Mutations in a nanobody directed at a Panagrolaimus DUF4440 domain-containing protein

Target sequence (possibly one domain of the protein): MTFSKEEAEKVKKHFHDETMKYFMAKDVKGLTSLYHPDAVLIHQGKWCAYGTDEISKKNEEIVNMTWDFDIKEVSTEATGDGKFVVHKSEFTGKQDPSKKGWFAQIYMKGEDGKYLIVHDIFSM

Starting nanobody (VHH): EVQLLESGGGLVQAGDSLRLSCAASGRGFSMLGMGWFRQAPGKEREFVAAISSSGGSTYYADSVKGRFTISRDNAKNTVYLQMNSLKPEDTAIYYCAAIFSWSTGKYGRADEYNYWGQGTQVTVSS

The two are predicted to dock like this:
């Protein structure tokens, strides 16, 4: 049995909704809880944060930024067993279209059946 | 946390106009797509209109197209529904709703929306 596109989209929607919820609330602990303890968060060409302590410090900076972007999904795909879901999106500044970038996230299914972000990279 | 509060409902006669407002509290209104849904007695909640977070795209149910106009004012954290040429079949509780992402054509699906208002009653008598 192959993990469906619809199931992959549900996993992605969960992370999108939780991320936006925590970001809007400036909830660093909530944002960080979405990450696997061994996850990486990468600003391409700038820095890499490994693990929840380093990611939490970056999330403290991120929640205080003004984020006014339109987001366009590029793709959401899963491995056949559903262990990994890969999501890619692009973003463009609403008031400044020259501010644009992309991000890609990999969600990994744990032994308890719940997904966590294991790899999160963005360029801006 | 976003809270939505509708206003502007009431009792009107067929052919009249009404303007509904939905005030959003909390942070991040400009990051939200907004929609209006309605529910008549004994019926399921149905899509009426939606507007993108920037205001650049709008969508309407066929039953209201040409009569209703959705708009938003991000400076006032408010979305509006201008309802013209009202008919008795427009009678319903109207709900404002917000969605974090809608770029994939999911604006008409109520189960995609993250926040909901309490609703405001619109009654159109013949």
């Amino acid at each position: 049995m192959t993990f469906s596109k619809e199931e992959a989209e549900k996993v992605k929607k969960h992370f999108h909704d939780e991320t936006m919820k925590y970001f809007m609330a400036k909830d660093v602990k909530g944002l960080t809880s979405l990450y696997h303890p061994d996850a990486v968060l990468i600003h391409q060409g700038k820095w890499c944060a490994y693990g929840t302590d380093e990611i939490s410090k970056k999330n403290e900076e991120i929640v205080n930024m003004t984020w006014d972007f339109d987001i366009k999904e590029v793709s959401t795909e899963a491995t056949g067993d559903g262990k990994f879901v890969v999501h890619k999106s692009e973003f463009t500044g609403k008031q400044d279209p020259s501010k644009k970038g992309w991000f890609a996230q990999i969600y990994m299914k744990g032994e308890d059946g719940k997904y966590l972000i294991v790899h999160d990279i963005f360029s801006m | 946390e976003v809270q939505l509060l509708e206003s502007g409902g009431g009792l009107v006669q067929a052919g009249d106009s009404l303007r509904l407002s939905c005030a959003a509290s909390g942070r991040g209104f400009s990051m939200l797509g907004m929609g209006w849904f309605r529910q008549a007695p004994g019926k399921e909640r149905e899509f009426v209109a939606a507007i993108s977070s920037s205001g650049g795209s709008t969508y309407y149910a066929d039953s209201v197209k040409g009569r209703f106009t959705i708009s938003r004012d991000n400076a006032k954290n408010t979305v509006y529904l201008q309802m013209n040429s009202l008919k008795p079949e427009d009678t319903a509780i109207y709900y404002c709703a917000a969605i974090f992402s809608w770029s994939t054509g999911k604006y008409g699906r109520a189960d995609e929306y993250n926040y909901w208002g309490q609703g405001t009653q619109v009654t159109v008598s013949s």

All structures and binding outcomes here were computed, and none came from an assay. Numbering is sequential along each chain and follows no antibody scheme.

The site centred on a target helix with a hydrophobic patch, Met20, Phe23 and Met24, flanked by charged residues. In the starting nanobody's CDR1, Met31 lay across this patch, Leu32 touched Met24, and Arg27 rested against the like-charged target Lys26. The Ser30 backbone and CDR2 Ser53 hydrogen-bonded to Lys94 in a target loop. In CDR3, Phe100 covered target Asp17, Met20, Lys21 and Met24, Glu112 formed a salt bridge with target Lys13, and Asn114 hydrogen-bonded to target Asp17.

All mutations were in the nanobody. Each mutant was built on, and compared with, the best design up to that point, called the baseline.

Mutant 1. Leu32Ile + Ser53Leu + Phe100His greatly reduced predicted target engagement relative to the starting design. No reliable pose emerged. The mutations reshaped the side chain against target Met24, removed the hydroxyl bonded to target Lys94 and put a smaller, more polar ring on the helix. Any of these could have contributed.

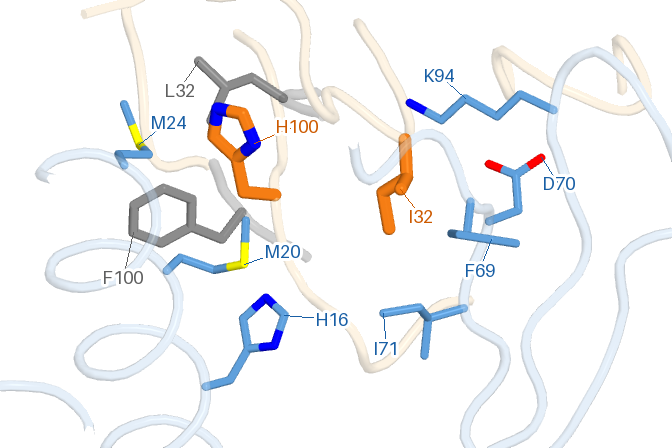
Phe100His and Leu32Ile, with old side chains gray, new ones orange, and target His16, Met20, Met24, Phe69, Asp70, Ile71 and Lys94 blue. Throughout, dashed lines are the polar contacts of just the one model drawn; some don't hold up in repeat predictions, and the text doesn't count them.

Mutant 2. The nanobody with Ile99Gly was predicted to outbind the baseline by a wide margin, and replaced it. Neither residue at this CDR3 position held a steady target contact, but the pose shifted. Binder Arg27 gained packing against target Phe23 and Met24 and a hydrogen bond to the Val63 backbone. Binder Met31 left Phe23 and Met24, and the Ser53 side chain lost its bond to target Lys94. Removing a branched side chain may have let the loops settle differently.

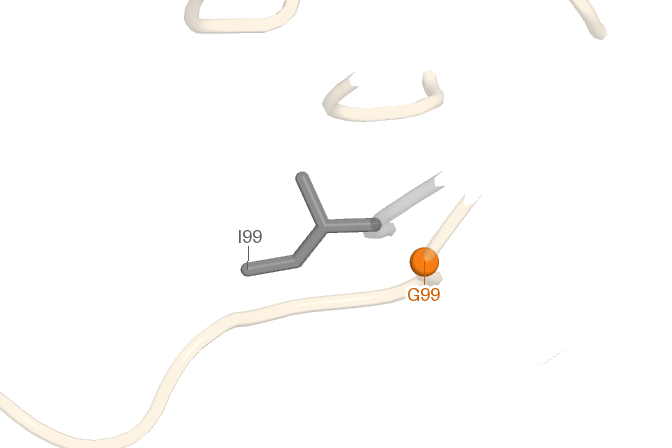
Ile99Gly, with no target residue near enough to draw.

Mutant 3. With Asn114Tyr, predicted binding went down. CDR3 Asn114 no longer had a steady contact in the shifted pose, whereas tyrosine packed against target Asp17 and hydrogen-bonded to it. However, binder Arg27 lost a bond to the target Met65 backbone, Met31 left target Ile71, and the Phe100 backbone lost its bond to target His16. These losses apparently outweighed the local gain.

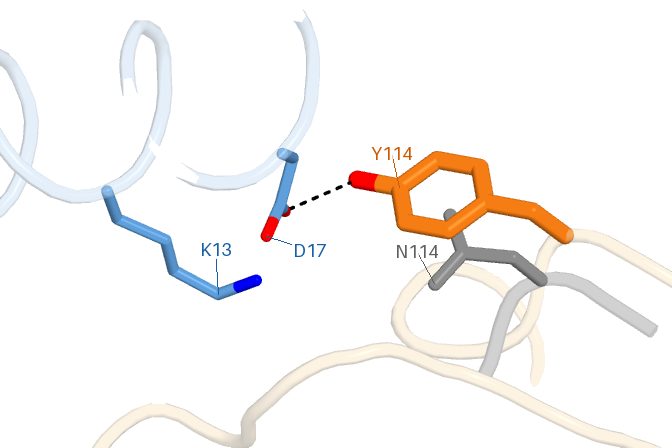
Asn114Tyr beside target Lys13 and Asp17.

Mutant 4. Lys106Gly improved modelled engagement and was carried forward. Neither lysine nor glycine at this CDR3 position touched the target consistently, so the contacts did not explain the gain. Altered loop flexibility or the loss of a positive charge may have mattered.

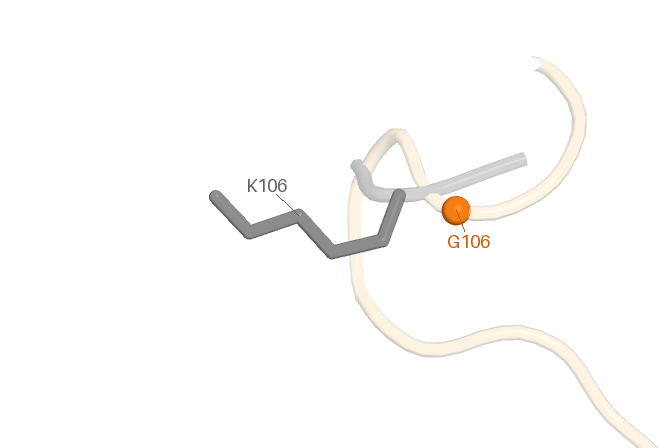
Lys106Gly, with no target residue within drawing range.

Mutant 5. The nanobody with Ser53Asn fell far below the baseline in predicted binding. The backbone of CDR2 Ser53 had hydrogen-bonded to target Lys94, while asparagine made no lasting contact. Binder Met31 also came away from target Asp68, Phe69 and Ile71, suggesting that in this background the mutation disturbed the seating of CDR1.

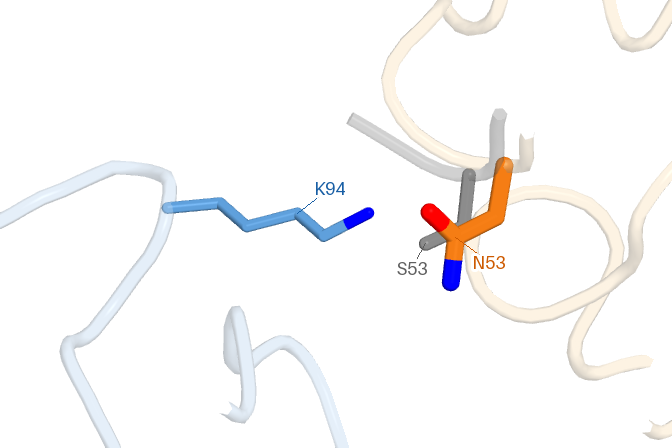
Ser53Asn near target Lys94.

Mutant 6. When Ser53Asn + Phe100Tyr + Ser101Arg were introduced, computed binding dropped steeply. The complex could not be modelled with confidence. In the baseline, binder Phe100 lay on the helix and Ser101 hydrogen-bonded to target Lys13 and Asp17. A long, positive arginine would plausibly fit poorly beside Lys13, but Ser53Asn had already been harmful alone, so the blame could not be assigned.

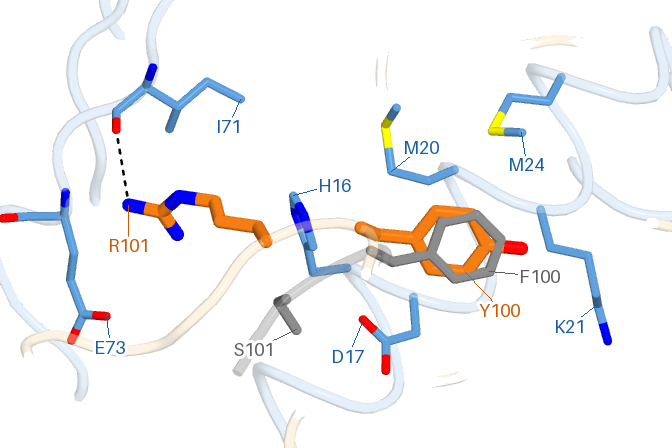
Phe100Tyr and Ser101Arg with target His16, Asp17, Met20, Lys21, Met24, Ile71 and Glu73.

Mutant 7. Arg27Tyr sharply reduced predicted engagement. Tyrosine kept the CDR1 packing against target Phe23 and Met24 but lost arginine's contact with Lys26 and its hydrogen bonds to the target backbone at Phe23, Val63 and Met65. Binder Met31 gained target Met24 while losing Asp68 and Phe69. Arginine's guanidinium group suits exposed backbone carbonyls, which probably outweighed any repulsion from Lys26.

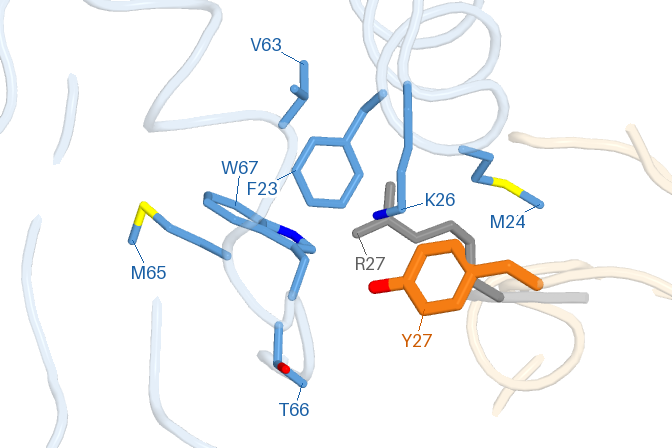
Arg27Tyr among target Phe23, Met24, Lys26, Val63, Met65, Thr66 and Trp67.

Mutant 8. The nanobody with Gly108Ser was predicted to underperform the baseline. This CDR3 position had no steady target contact before or after, leaving the result unexplained by the interface. Glycine may have allowed a backbone shape less accessible to serine.

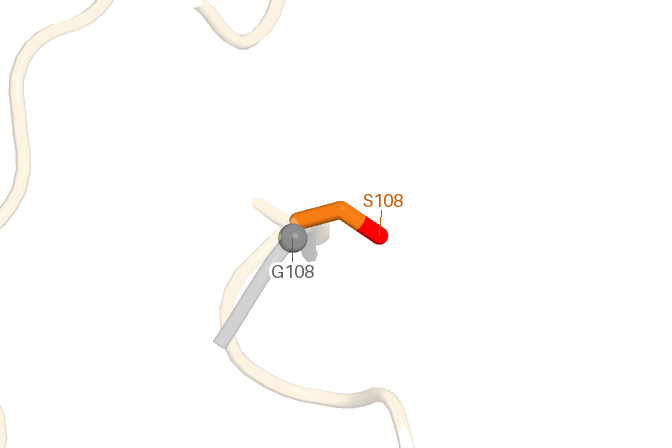
Gly108Ser, with no target residue close enough to show.

Mutant 9. With Gly33Asn + Ser53Asn + Asn114Tyr, predicted binding went up, and all three entered the baseline. CDR1 position 33 still made no steady contact, and Asn53 only grazed target Lys94, without the earlier backbone bond. Tyr114 packed against target Lys21, rather than Asp17 as in mutant 3, and framework Glu1 gained contact with target Ala25. Ser53Asn and Asn114Tyr had each been unfavorable alone, so their effects seemed to depend on context. Gly33Asn was not tested separately.

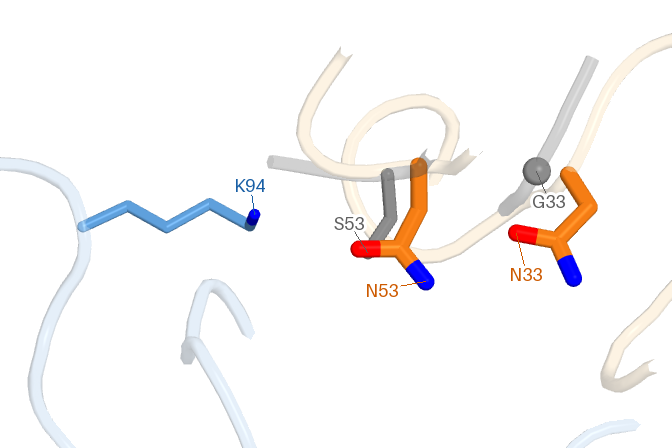
Ser53Asn and Gly33Asn with target Lys94.

Mutant 10. Tyr114Gly greatly reduced computed engagement. Removing the ring ended the packing against target Lys21. Binder Glu1 also left target Ala25 and Arg27 lost its bond to the target Met65 backbone, although Phe100 gained target Met24. An aromatic ring can lie along the hydrocarbon part of a lysine, and here it probably helped steady the pose.

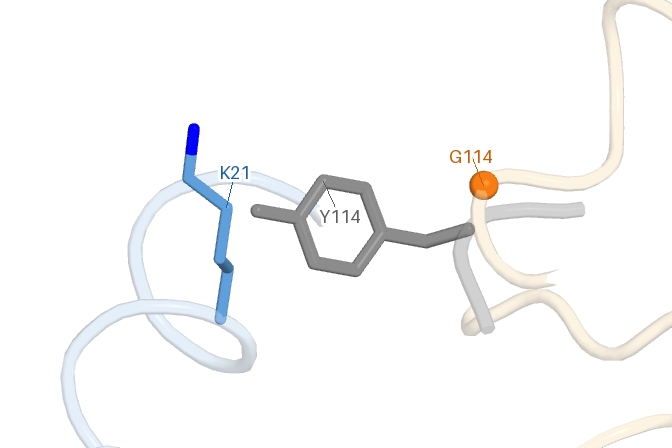
Tyr114Gly beside target Lys21.

Mutant 11. The nanobody with Arg27Met was predicted to bind far more weakly than the baseline. Methionine retained only the packing against target Phe23 and could not donate hydrogen bonds to the Val63 and Met65 backbone. Binder Met31 lost target Ile71, Ser101 lost a bond to target Lys13, and Tyr114 moved from target Lys21 to Asp17. A long, flexible side chain was apparently insufficient without arginine's polar tip.

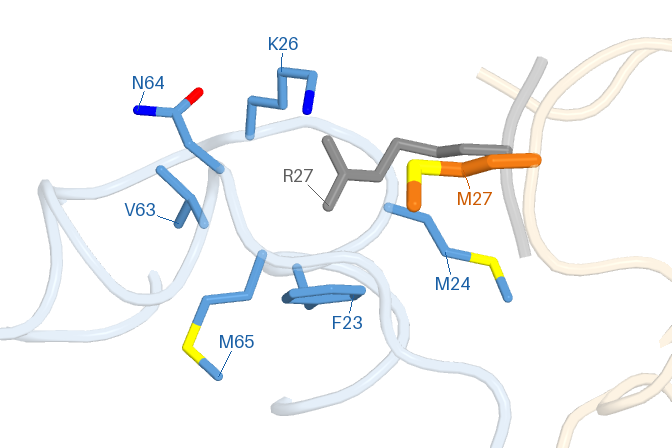
Arg27Met with target Phe23, Met24, Lys26, Val63, Asn64 and Met65.

Mutant 12. When Gly28Thr + Phe100Leu + Tyr115Asn were made, expected binding fell sharply. There was no dependable pose to inspect. Binder Gly28 and Tyr115 had only brushed the helix, while Phe100 had covered target Asp17, Met20 and Lys21. Loss of that ring was one plausible cause and added bulk at position 28 another, but neither was isolated.

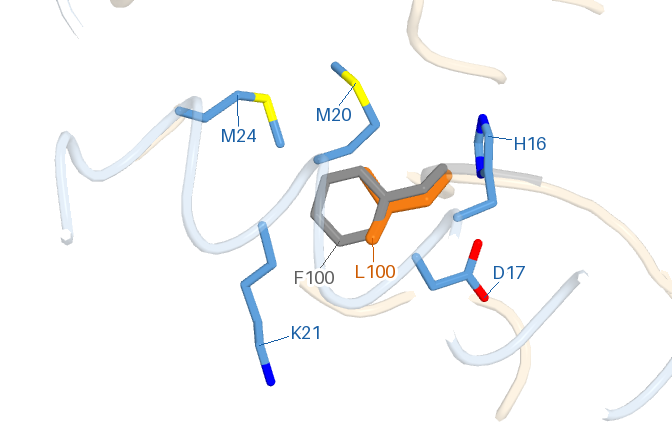
Phe100Leu with target His16, Asp17, Met20, Lys21 and Met24.

Mutant 13. Gly28Leu strongly reduced modelled engagement. Where CDR1 glycine had scarcely reached target Met24, leucine packed against Phe23, Met24 and Trp67. Meanwhile binder Arg27 lost Phe23, Ser101 lost a bond to target Lys13, and Tyr114 slid from target Lys21 to Asp17. Leucine matched the patch chemically but seemed to compete with Arg27 for space.

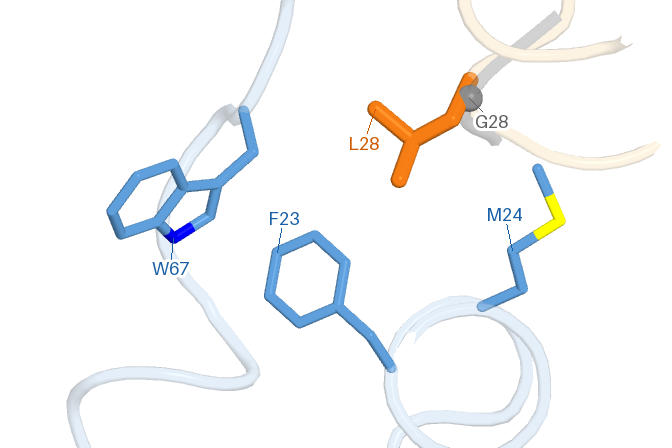
Gly28Leu beside target Phe23, Met24 and Trp67.

Mutant 14. The nanobody with Arg27Gly + Ser54Trp + Glu112Lys was predicted to underperform the baseline severely. Its placement on the target was uncertain. The mutations removed the arginine bonded to the target backbone, added a bulky CDR2 ring near target Asp70 and Lys94, and reversed the charge that had paired with target Lys13. Their individual costs could not be separated.

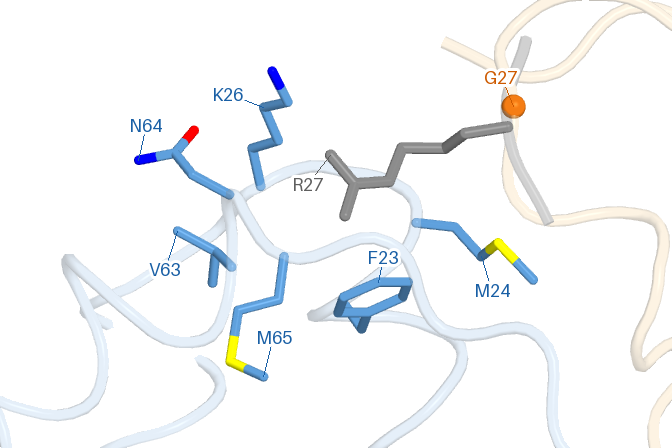
Arg27Gly, with the mutant laid onto the baseline pose, near target Phe23, Met24, Lys26, Val63, Asn64 and Met65.

Mutant 15. With Arg27Leu, predicted binding went down steeply. Leucine only skimmed target Met24 and Lys26 and made none of the backbone bonds. Binder Met31 lost target Asp68 and Phe69, and Glu1 lost target Ala25. Like tyrosine and methionine, leucine removed the like-charge pairing with Lys26, yet arginine's reach and hydrogen bonding appeared to matter more.

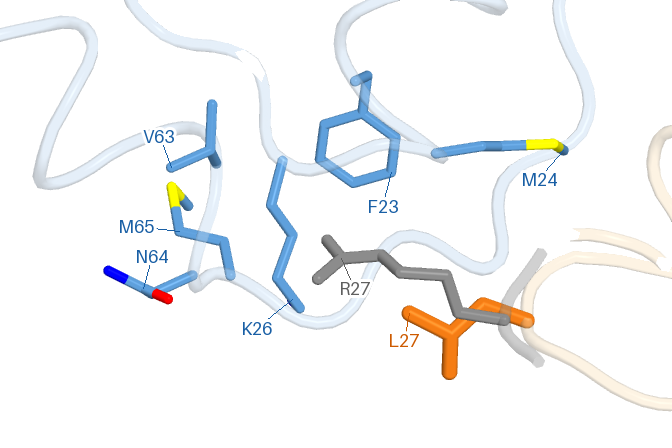
Arg27Leu among target Phe23, Met24, Lys26, Val63, Asn64 and Met65.

Mutant 16. Ser30Pro greatly reduced predicted engagement. This CDR1 serine had hydrogen-bonded to target Asp68 and rested against Lys94. Proline touched both, but it has no hydrogen-bond donor and constrains the backbone. The disturbance seemed to spread: binder Glu1 left target Ala25, Ser101 lost a bond to target Lys13, and Tyr114 exchanged target Lys21 for Asp17.

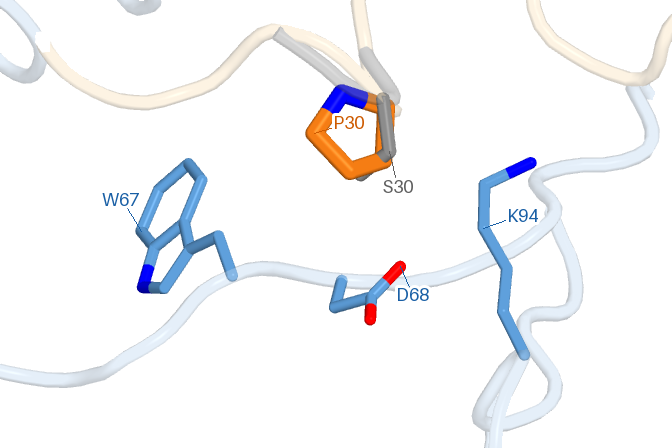
Ser30Pro with target Trp67, Asp68 and Lys94.

Mutant 17. The nanobody with Asn53Ser, a return to the starting residue, underperformed the baseline in predicted binding. Both residues made only glancing contact with target Lys94, but binder Ser101 lost a bond to target Lys13. The preference was opposite to that in mutant 5, perhaps because serine did not recover its backbone bond to Lys94 once Asn33 and Tyr114 were present.

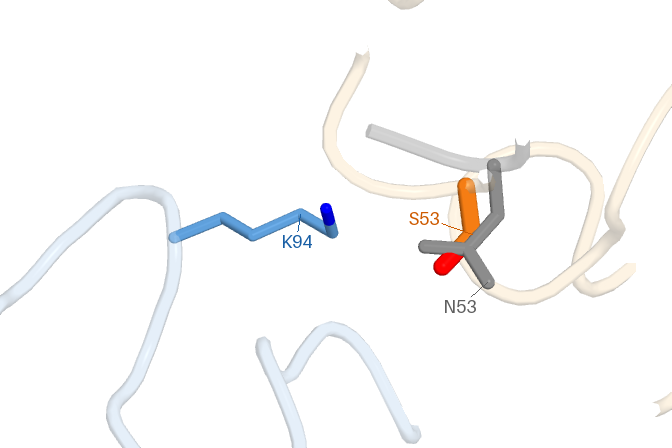
Asn53Ser near target Lys94.

Mutant 18. When Ser30Asn was made, computed binding fell by a large margin. Asparagine kept both the hydrogen bond to target Asp68 and the packing against Lys94. However, neighboring binder Met31 lost target Asp68 and Phe69, and Glu1 lost target Ala25. The larger side chain may have preserved its own contacts by displacing the loop.

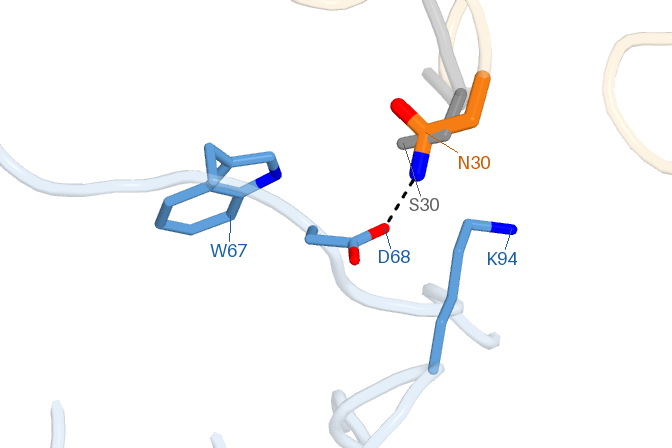
Ser30Asn beside target Trp67, Asp68 and Lys94.

The best design overall was mutant 9, carrying Gly33Asn + Ser53Asn + Ile99Gly + Lys106Gly + Asn114Tyr. It was predicted to bind far better than the starting nanobody, and its interface was modelled with confidence.

Final sequence: EVQLLESGGGLVQAGDSLRLSCAASGRGFSMLNMGWFRQAPGKEREFVAAISNSGGSTYYADSVKGRFTISRDNAKNTVYLQMNSLKPEDTAIYYCAAGFSWSTGGYGRADEYYYWGQGTQVTVSS

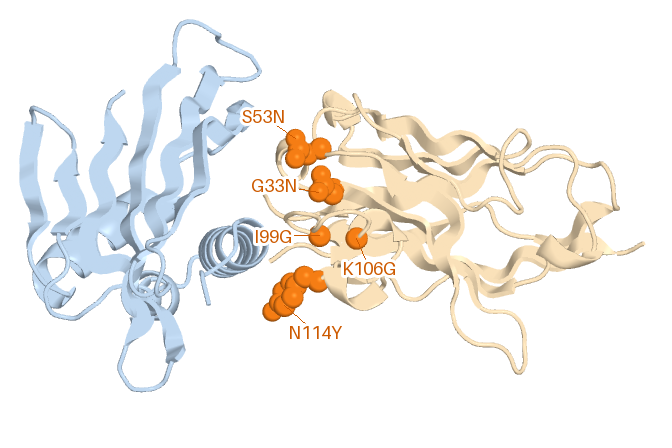
The final complex, with the target pale blue, the nanobody pale orange and side chains that differ from the start as orange spheres.

For this target, the predictions favored a closely fitted CDR1. Binder position 27 needed arginine, lying over target Phe23 and Met24 and bonding to the Val63 and Met65 backbone. Glycine was preferred at 28, and a small hydrogen-bonding serine at 30, facing target Asp68. Hydrophobic Met31 sat among target Met20, Trp67, Phe69 and Ile71, with Leu32 against Met24, although neither binder residue was mutated alone.

Along the target helix, the favored design placed aromatic Phe100 over Asp17, Met20 and Lys21, small polar Ser101 between Lys13 and Asp17, and acidic Glu112 opposite Lys13. Support for these three binder residues came only from contacts and combined mutations. Tyr114 against target Lys21 and Asn53 were favored when present together with Asn33, but not when introduced singly. Glycines at 99 and 106 helped without steady target contacts of their own.

The predictions argued against hydrophobic or aromatic replacements for Arg27, extra bulk at 28 or 30, and serine at 108. New contacts were no guarantee of better predicted binding, since several mutants that gained them also loosened the hold of Arg27, Met31 or Ser101 elsewhere on the target.